How does a nanobody hold on to a site where greasy side chains lie right beside lysines? Leucines, isoleucines and a phenylalanine offer surface to bury, while the nearby positive charges need water or a polar partner. The target is a CheW-like domain-containing protein from Deferribacter. Every structure and outcome here comes from a computer prediction, and none from an experiment.

Target sequence: MFLLFDYNQKTLAVNLYDVKNIVLTEDIYPLPFIGNILLGLVNIKGELLPVFNLNTIFKDNFISASKKLISFQNGYNFLIPSDGKIFIENEPGEKIETNLENEFIKANYKCNRKIINLLNLNKIKDQINNTLLKEAK

Starting nanobody: QVQLVESGGGLVQAGGSLRLSCAASGISSNRFFMAWYRQDPGKQRALVARILGPGVTKYDDSVKGRFTISRDNAKNTVHLQMNSLKPEDTAVYYCNAYDLQTDEQYWGQGTQVTVSS

Modelled complex:
Amino acid sequence: MFLLFDYNQKTLAVNLYDVKNIVLTEDIYPLPFIGNILLGLVNIKGELLPVFNLNTIFKDNFISASKKLISFQNGYNFLIPSDGKIFIENEPGEKIETNLENEFIKANYKCNRKIINLLNLNKIKDQINNTLLKEAK
Amino acid sequence: QVQLVESGGGLVQAGGSLRLSCAASGISSNRFFMAWYRQDPGKQRALVARILGPGVTKYDDSVKGRFTISRDNAKNTVHLQMNSLKPEDTAVYYCNAYDLQTDEQYWGQGTQVTVSS
């Protein structure tokens, strides 16, 4: 089962089991010297969590108008922005054999005549942790 | 139009069980997160259980292992099976629906659960 969400005219997915909640906020606190890896930090009930910049994955300059962030459980202590529409997909369709050169995409699926990019939350987690560790020094 | 109507509350002795039901209209399984909240006097509503999809649930630590949230899409109902009830479980319980498209939340009228010692 997937949570599907839009980003810059793409349909992205995460495993629904890893999703915690949808967060609405305008208060993302930018971090200097992080480049395009993180949009910033957000305060969730007193805890500061990083917001991953999806432009890192797709090499875009897209700026979302949406205030929606996806929060996660199971050790994924970060948020991912969405571009508006969010759906629950119980039956994601067929896994497409693709040559995945993008380490942040775990797999592709065909669902309802759309190509869906399943994000690799482990790779995103590693990228965030490596970035934050460098800046702590 | 989204409407939520709770039922199944009442008075029960400690150690007993209740099954709360939420009749939901105007919702779809692919668009809404469903949840049960509780409210104690003078406090904000607190999450008890949430169901995002089949087998994808989250529980407050105080009810984990005792309560089970479930959703029947064919009947448009959400249930909270409450087992091993304690006096601390006494509260007004609310059904909640979160619309993933509009970010609006919908609430039922609430149902009283009272657990006597």

Residues are numbered sequentially along each chain, without an antibody numbering scheme. At the outset, the binder's CDR1 places F33 against target L3 and I88, CDR2 covers target M1, L16, Y17 and V19, and CDR3 reaches target I22, L24, K68 and the stretch from K85 to I88. Each candidate makes its swaps in the running best, initially this nanobody.

Problem: What does Y98->L/Q101->D do in CDR3?

Solution: The candidate is predicted to bind much more weakly. Binder Y98 originally rests on target I22, while Q101 lies against target K85 and F87 and hydrogen-bonds to the I86 backbone. Both replacements are smaller, but no reliable pose emerges to show what fails.

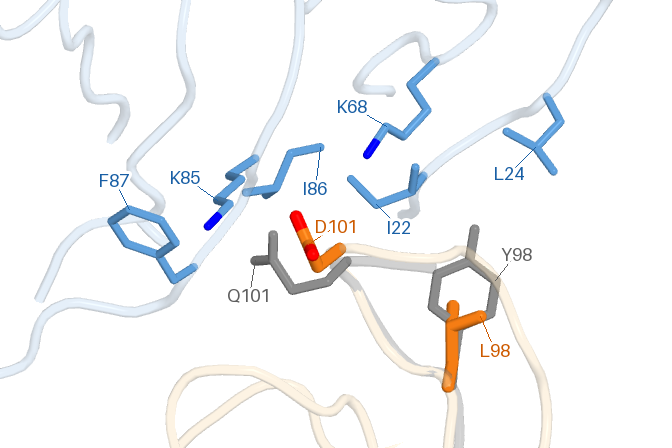
Positions of Y98->L/Q101->D near target I22, K85 and I86, with old side chains gray, new ones orange and target residues blue. Dashes in these pictures mark polar contacts in a single prediction; only those that persist from model to model count as bonds in the text.

Problem: How does Y98->L/L100->I/D103->A fare?

Solution: Predicted binding tightens, and this becomes the running best. Binder I100 keeps target I22 and I86, trades I88 for F87 and loses a backbone hydrogen bond to K68. A103 gives up the salt bridge to target K68 and lies against I22, V23 and L24, while L98 only grazes N21 and I22. Binder F33 also shifts from target L3 to L16 and V19. Better nonpolar fit may outweigh the lost bonds, though no single swap can take the credit.

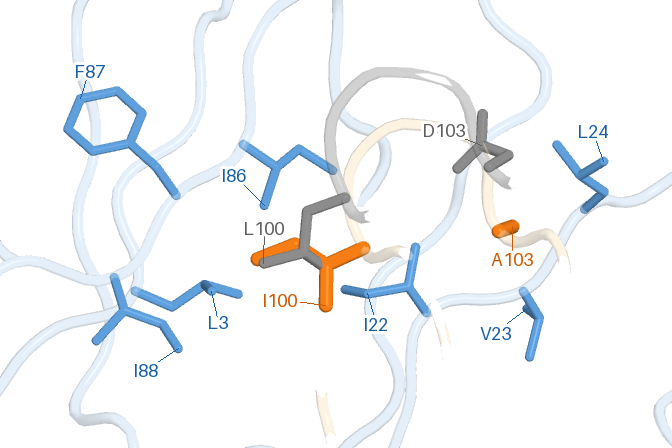
L100->I/D103->A beside target I22, L24, I86 and F87.

Problem: What follows from F33->R/L98->I?

Solution: Much weaker binding is predicted, with no dependable pose. Binder F33 sits among target L16, V19 and I88, where arginine's charge would probably be costly to bury. L98 has little contact to lose, but its swap cannot be judged separately.

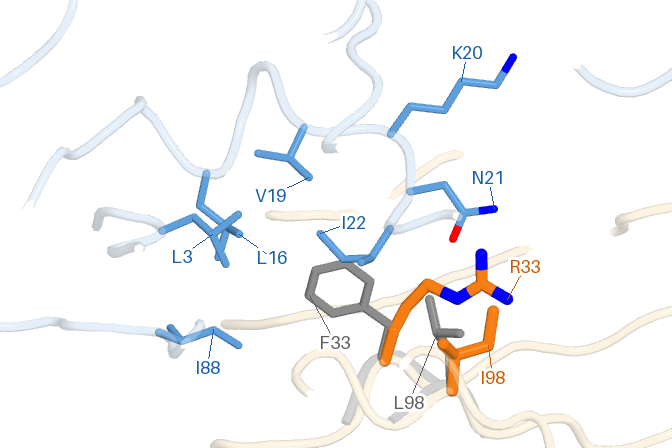
F33->R/L98->I overlaid on the earlier pose, near target L16, V19, I22 and I88.

Problem: What is the effect of S29->K/L52->E?

Solution: The pair is predicted to bind more weakly. In CDR2, L52 covers target L16 and V19, whereas E52 keeps only L16, and a carboxylate likely suits that greasy patch poorly. In CDR1, S29 brushes target I88, and K29 finds no lasting partner.

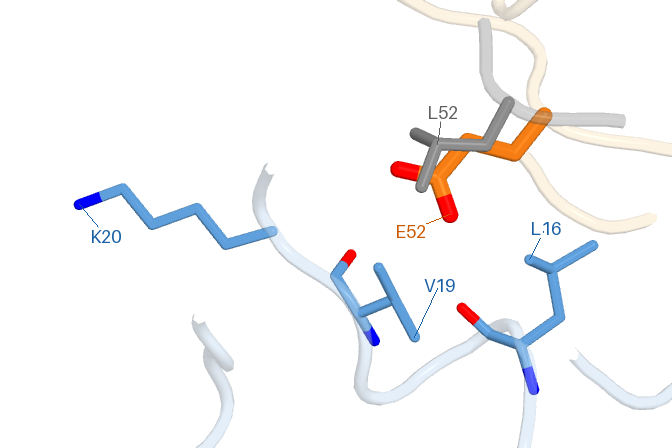
L52->E beside target L16, V19 and K20.

Problem: Where does R50->N/Q101->D lead?

Solution: This candidate is predicted to bind more tightly and becomes the running best. Binder D101 loses glutamine's contact with target K85 but adds a salt bridge to K68, keeping the hydrogen bonds to K68 and I86. N50 makes no stable contact, yet removes a positive charge from beside target K20. Either swap could help. Q101->D fares badly in the first candidate, so context seems to matter, perhaps because binder D103 no longer claims the same lysine.

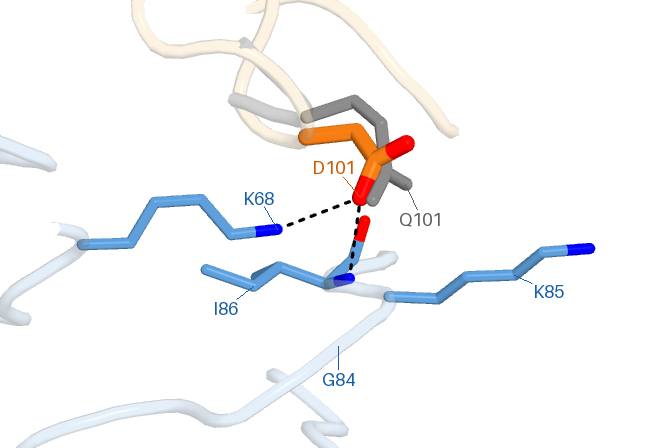
Q101->D near target K68, K85 and I86.

Problem: What happens with F33->V/I100->D?

Solution: Predicted binding is far weaker, and the model cannot place the binder with confidence. Valine offers target L16, V19 and I88 less surface than F33 does. Aspartate brings charge to where I100 nestles among target I22, I86, F87 and I88. Both plausibly hurt.

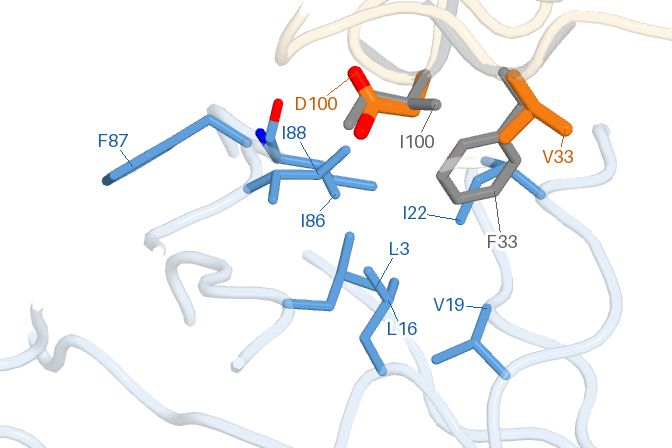
F33->V/I100->D overlaid on the earlier pose, near target L16, V19, I22 and I86.

Problem: How does V56->L/I100->L compare?

Solution: It is expected to bind more weakly. Binder L56 adds target M1 to valine's contacts with L16 and Y17, but L100 keeps only I86 and I88, losing I22 and F87. Binder D101 also loses its bond to the target I86 backbone. Isoleucine's branching close to the backbone may fit this spot better.

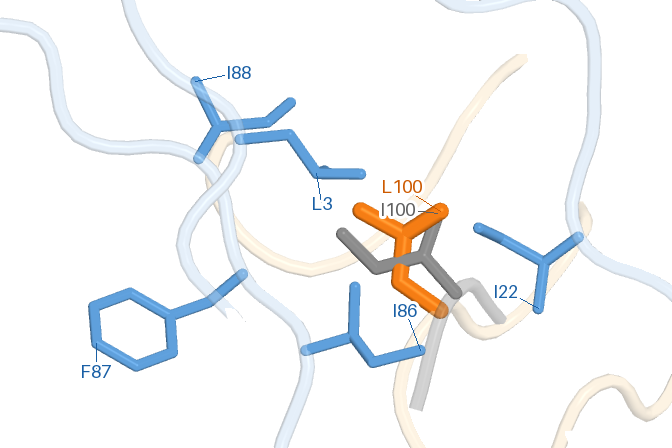
I100->L among target I22, I86, F87 and I88.

Problem: What comes of K58->R/A103->K?

Solution: The prediction is much weaker binding, without a trustworthy pose. R58 preserves the positive charge that CDR2 holds near target K20. K103 replaces a small side chain on target L24 with a long cation, which may crowd it or repel target K68.

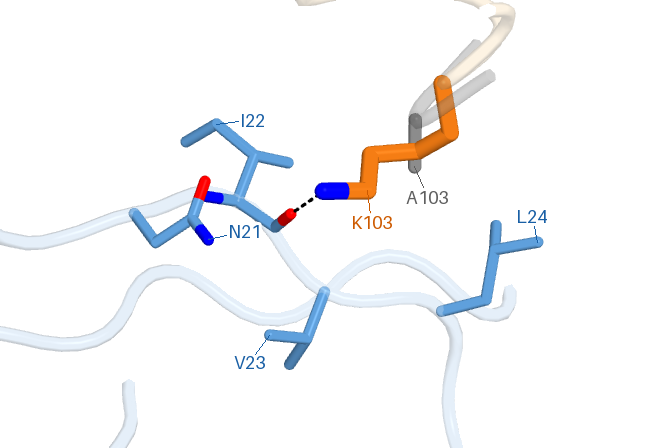
A103->K near target I22, V23 and L24.

Problem: What does P54->F/G55->A/A103->G do?

Solution: Modelled binding weakens sharply, and no clear pose remains. Binder P54 rests on target M1, G55 skims Y17, and A103 touches L24. Replacing proline and glycine may reshape the CDR2 turn, while G103 has no methyl group to offer.

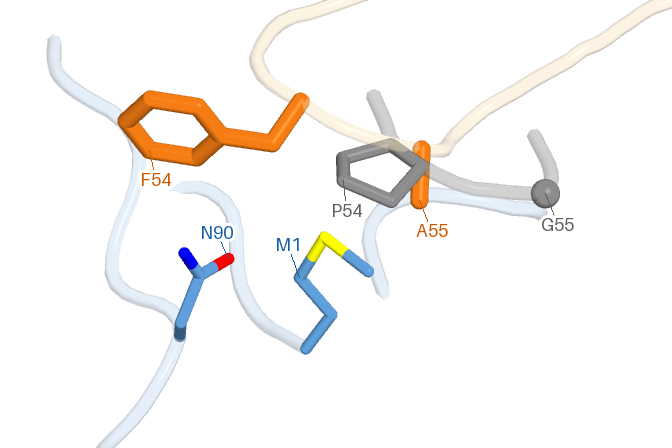
P54->F/G55->A near target M1 and N90.

Problem: How does G55->D/L98->Y turn out?

Solution: This one is predicted to bind far more weakly. Binder Y98 turns leucine's light touch into packing on target I22 and a hydrogen bond to its backbone. D55 grazes target M1 instead of Y17. These contacts do not explain the drop, though losing glycine might strain the turn.

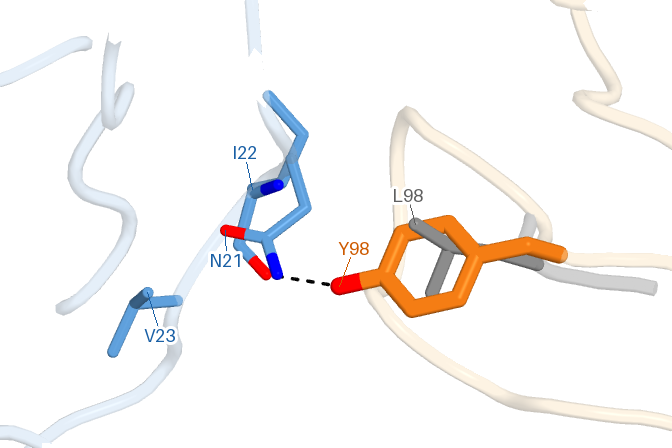
L98->Y beside target N21, I22 and V23.

Problem: What about F33->Y/D101->Y?

Solution: Binding is predicted to be much weaker, with the pose unresolved. Y33 brings a hydroxyl to the nonpolar patch of target L16, V19 and I88, and Y101 cannot reproduce aspartate's salt bridge to target K68. Either could be responsible.

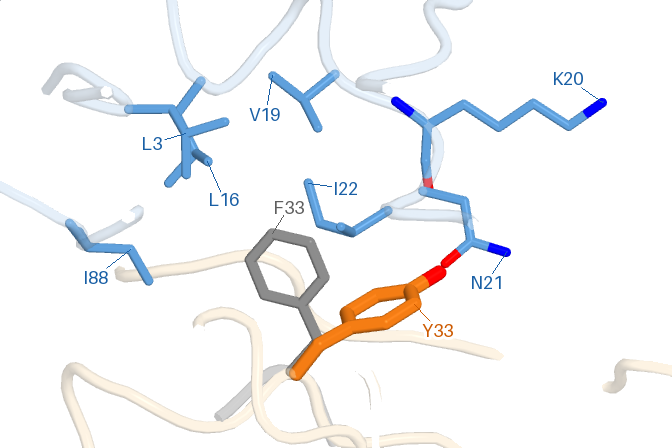
F33->Y overlaid on the earlier pose, near target L16, V19 and I88.

Problem: What results from N30->Y/P54->I/G55->M?

Solution: Predicted affinity falls steeply, and no convincing pose appears. Binder N30 pairs backbone to backbone with target I88, which tyrosine could also do in principle. The other swaps enlarge the proline and glycine by target M1 and Y17, possibly distorting CDR2.

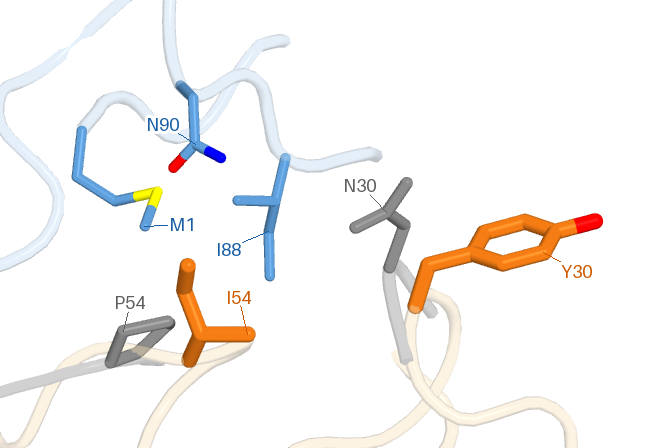
N30->Y/P54->I near target M1, I88 and N90.

Problem: How does the binder respond to L52->D/L98->I?

Solution: It is predicted to bind much more weakly and has no settled pose. Aspartate, like glutamate earlier, puts an acid where L52 covers target L16 and V19. The change in branching at binder position 98, beside target N21 and I22, may also contribute.

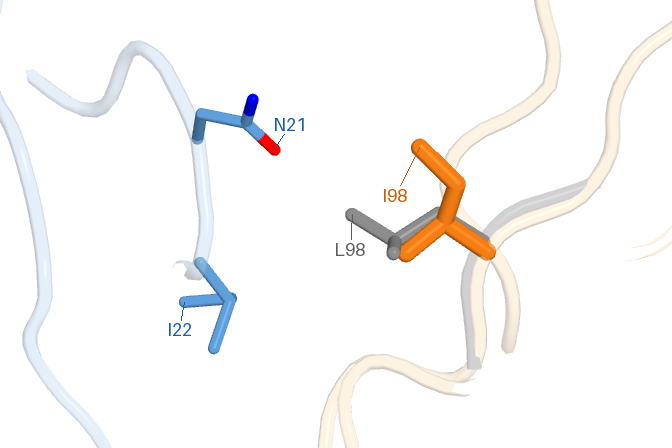
L98->I overlaid on the earlier pose, beside target N21 and I22.

Problem: What is the outcome of G55->L/K58->L?

Solution: A large loss in binding is predicted. Binder L58 removes the like charge near target K20 and lies against K20 and Q73, while L55 reaches M1 in place of glycine's brush with Y17. Binder F33 and N50 gain contacts, but N30 loses its backbone bond to target I88. The contacts alone do not account for so large a drop, and replacing glycine is again a suspect.

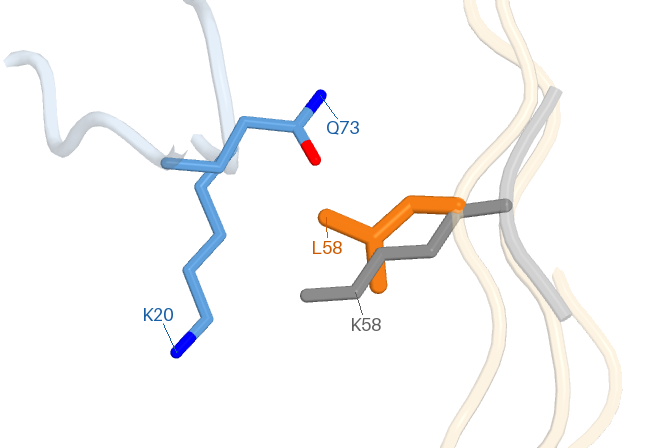
K58->L beside target K20 and Q73.

Problem: What does N30->Q/L98->Y bring?

Solution: Computed binding is far weaker. Binder Q30 keeps the backbone pairing with target I88 and adds another hydrogen bond there. Y98 again packs against and bonds to target I22, but binder I100 loses its hold on that residue. Tyrosine may compete with I100, although the earlier L98->Y candidate shows no such loss.

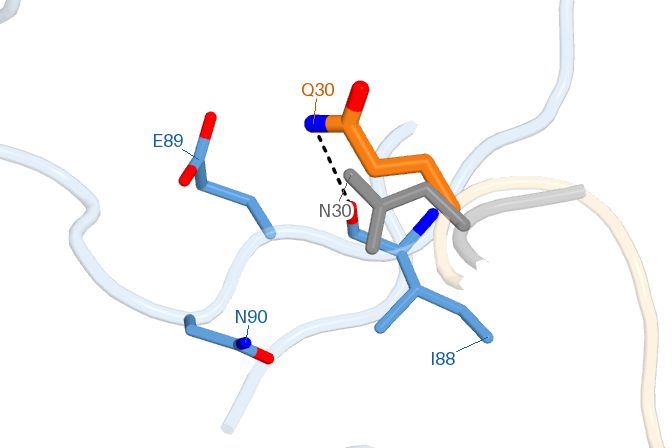
N30->Q near target I88, E89 and N90.

Problem: How does S28->T/L52->D perform?

Solution: The model predicts much weaker binding and gives no firm pose. Binder S28 has no regular target partner, so the likelier cause is again an acid replacing the leucine on target L16 and V19.

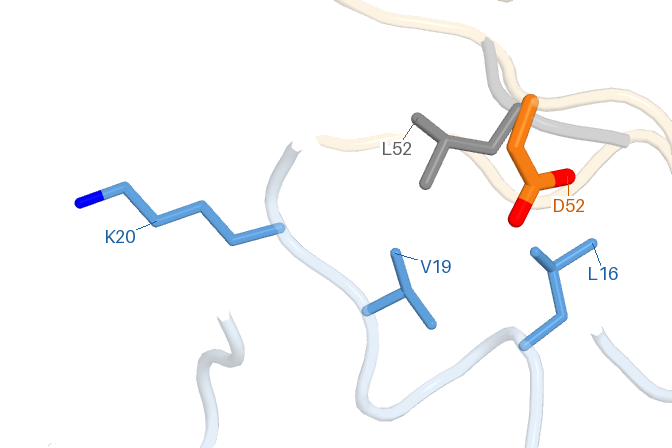
L52->D overlaid on the earlier pose, near target L16, V19 and K20.

Problem: What happens after G55->N/I100->E?

Solution: The candidate is expected to bind far more weakly, and its pose is uncertain. Glutamate is longer than the aspartate tried before, but still brings charge to target I22, I86, F87 and I88. N55 also replaces the glycine near target Y17, so the blame may be shared.

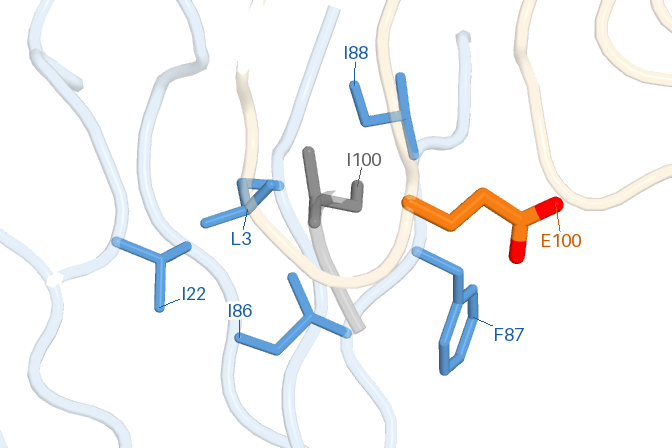
I100->E near target I22, I86, F87 and I88.

Problem: What does S29->P/K58->F do?

Solution: It is predicted to bind more tightly and becomes the running best. Binder F58 replaces a repelling charge with a ring lying against target K20 and Q73. P29 loses serine's faint touch on target I88, though it may stiffen CDR1. Binder F33 gains target N21 and I22, N50 bonds to the K20 backbone, and N30 loses its bond to I88. These same shifts accompany G55->L/K58->L, so the difference may lie in the ring, the proline or the retained glycine.

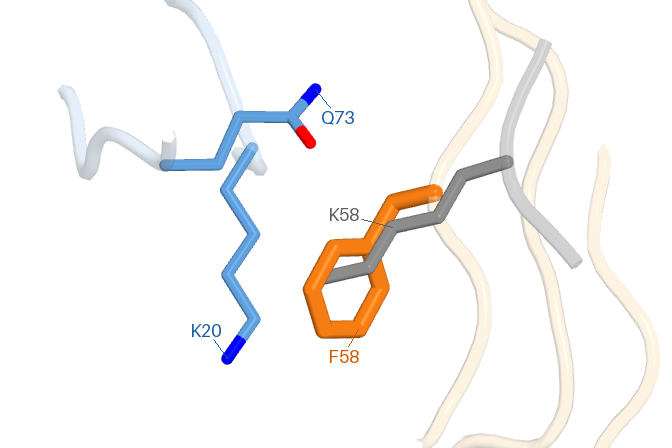
K58->F beside target K20 and Q73.

This is the best design overall, with a confidently modelled interface and much tighter predicted binding than the start. It carries S29->P/R50->N/K58->F/Y98->L/L100->I/Q101->D/D103->A.

Final nanobody: QVQLVESGGGLVQAGGSLRLSCAASGISPNRFFMAWYRQDPGKQRALVANILGPGVTFYDDSVKGRFTISRDNAKNTVHLQMNSLKPEDTAVYYCNALDIDTAEQYWGQGTQVTVSS

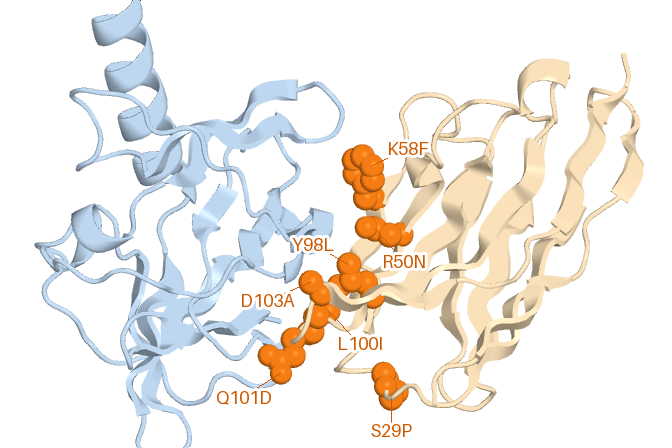
The final complex, with the target pale blue, the binder pale orange and side chains that differ from the start as orange spheres.

The predictions favor nonpolar side chains at the heart of this interface: binder F33 and L52 over target L16 and V19, and I100 among target I22, I86, F87 and I88. Around them, they favor compact binder residues, with P54 on target M1, V56 on L16 and Y17, L98 on I22 and A103 on L24. Target K68 is well served by an acid at binder position 101, at least with alanine at 103, and target K20 by uncharged neighbors, N50 and F58.

Since the swaps always come in groups, the warnings are inferences too. The predictions argue against charge at binder positions 33, 52 and 100, against lysine at 103, and against restoring tyrosine at 98 merely to gain a hydrogen bond. They also favor leaving P54 and G55 alone, as every candidate that replaces either is predicted to bind much more weakly.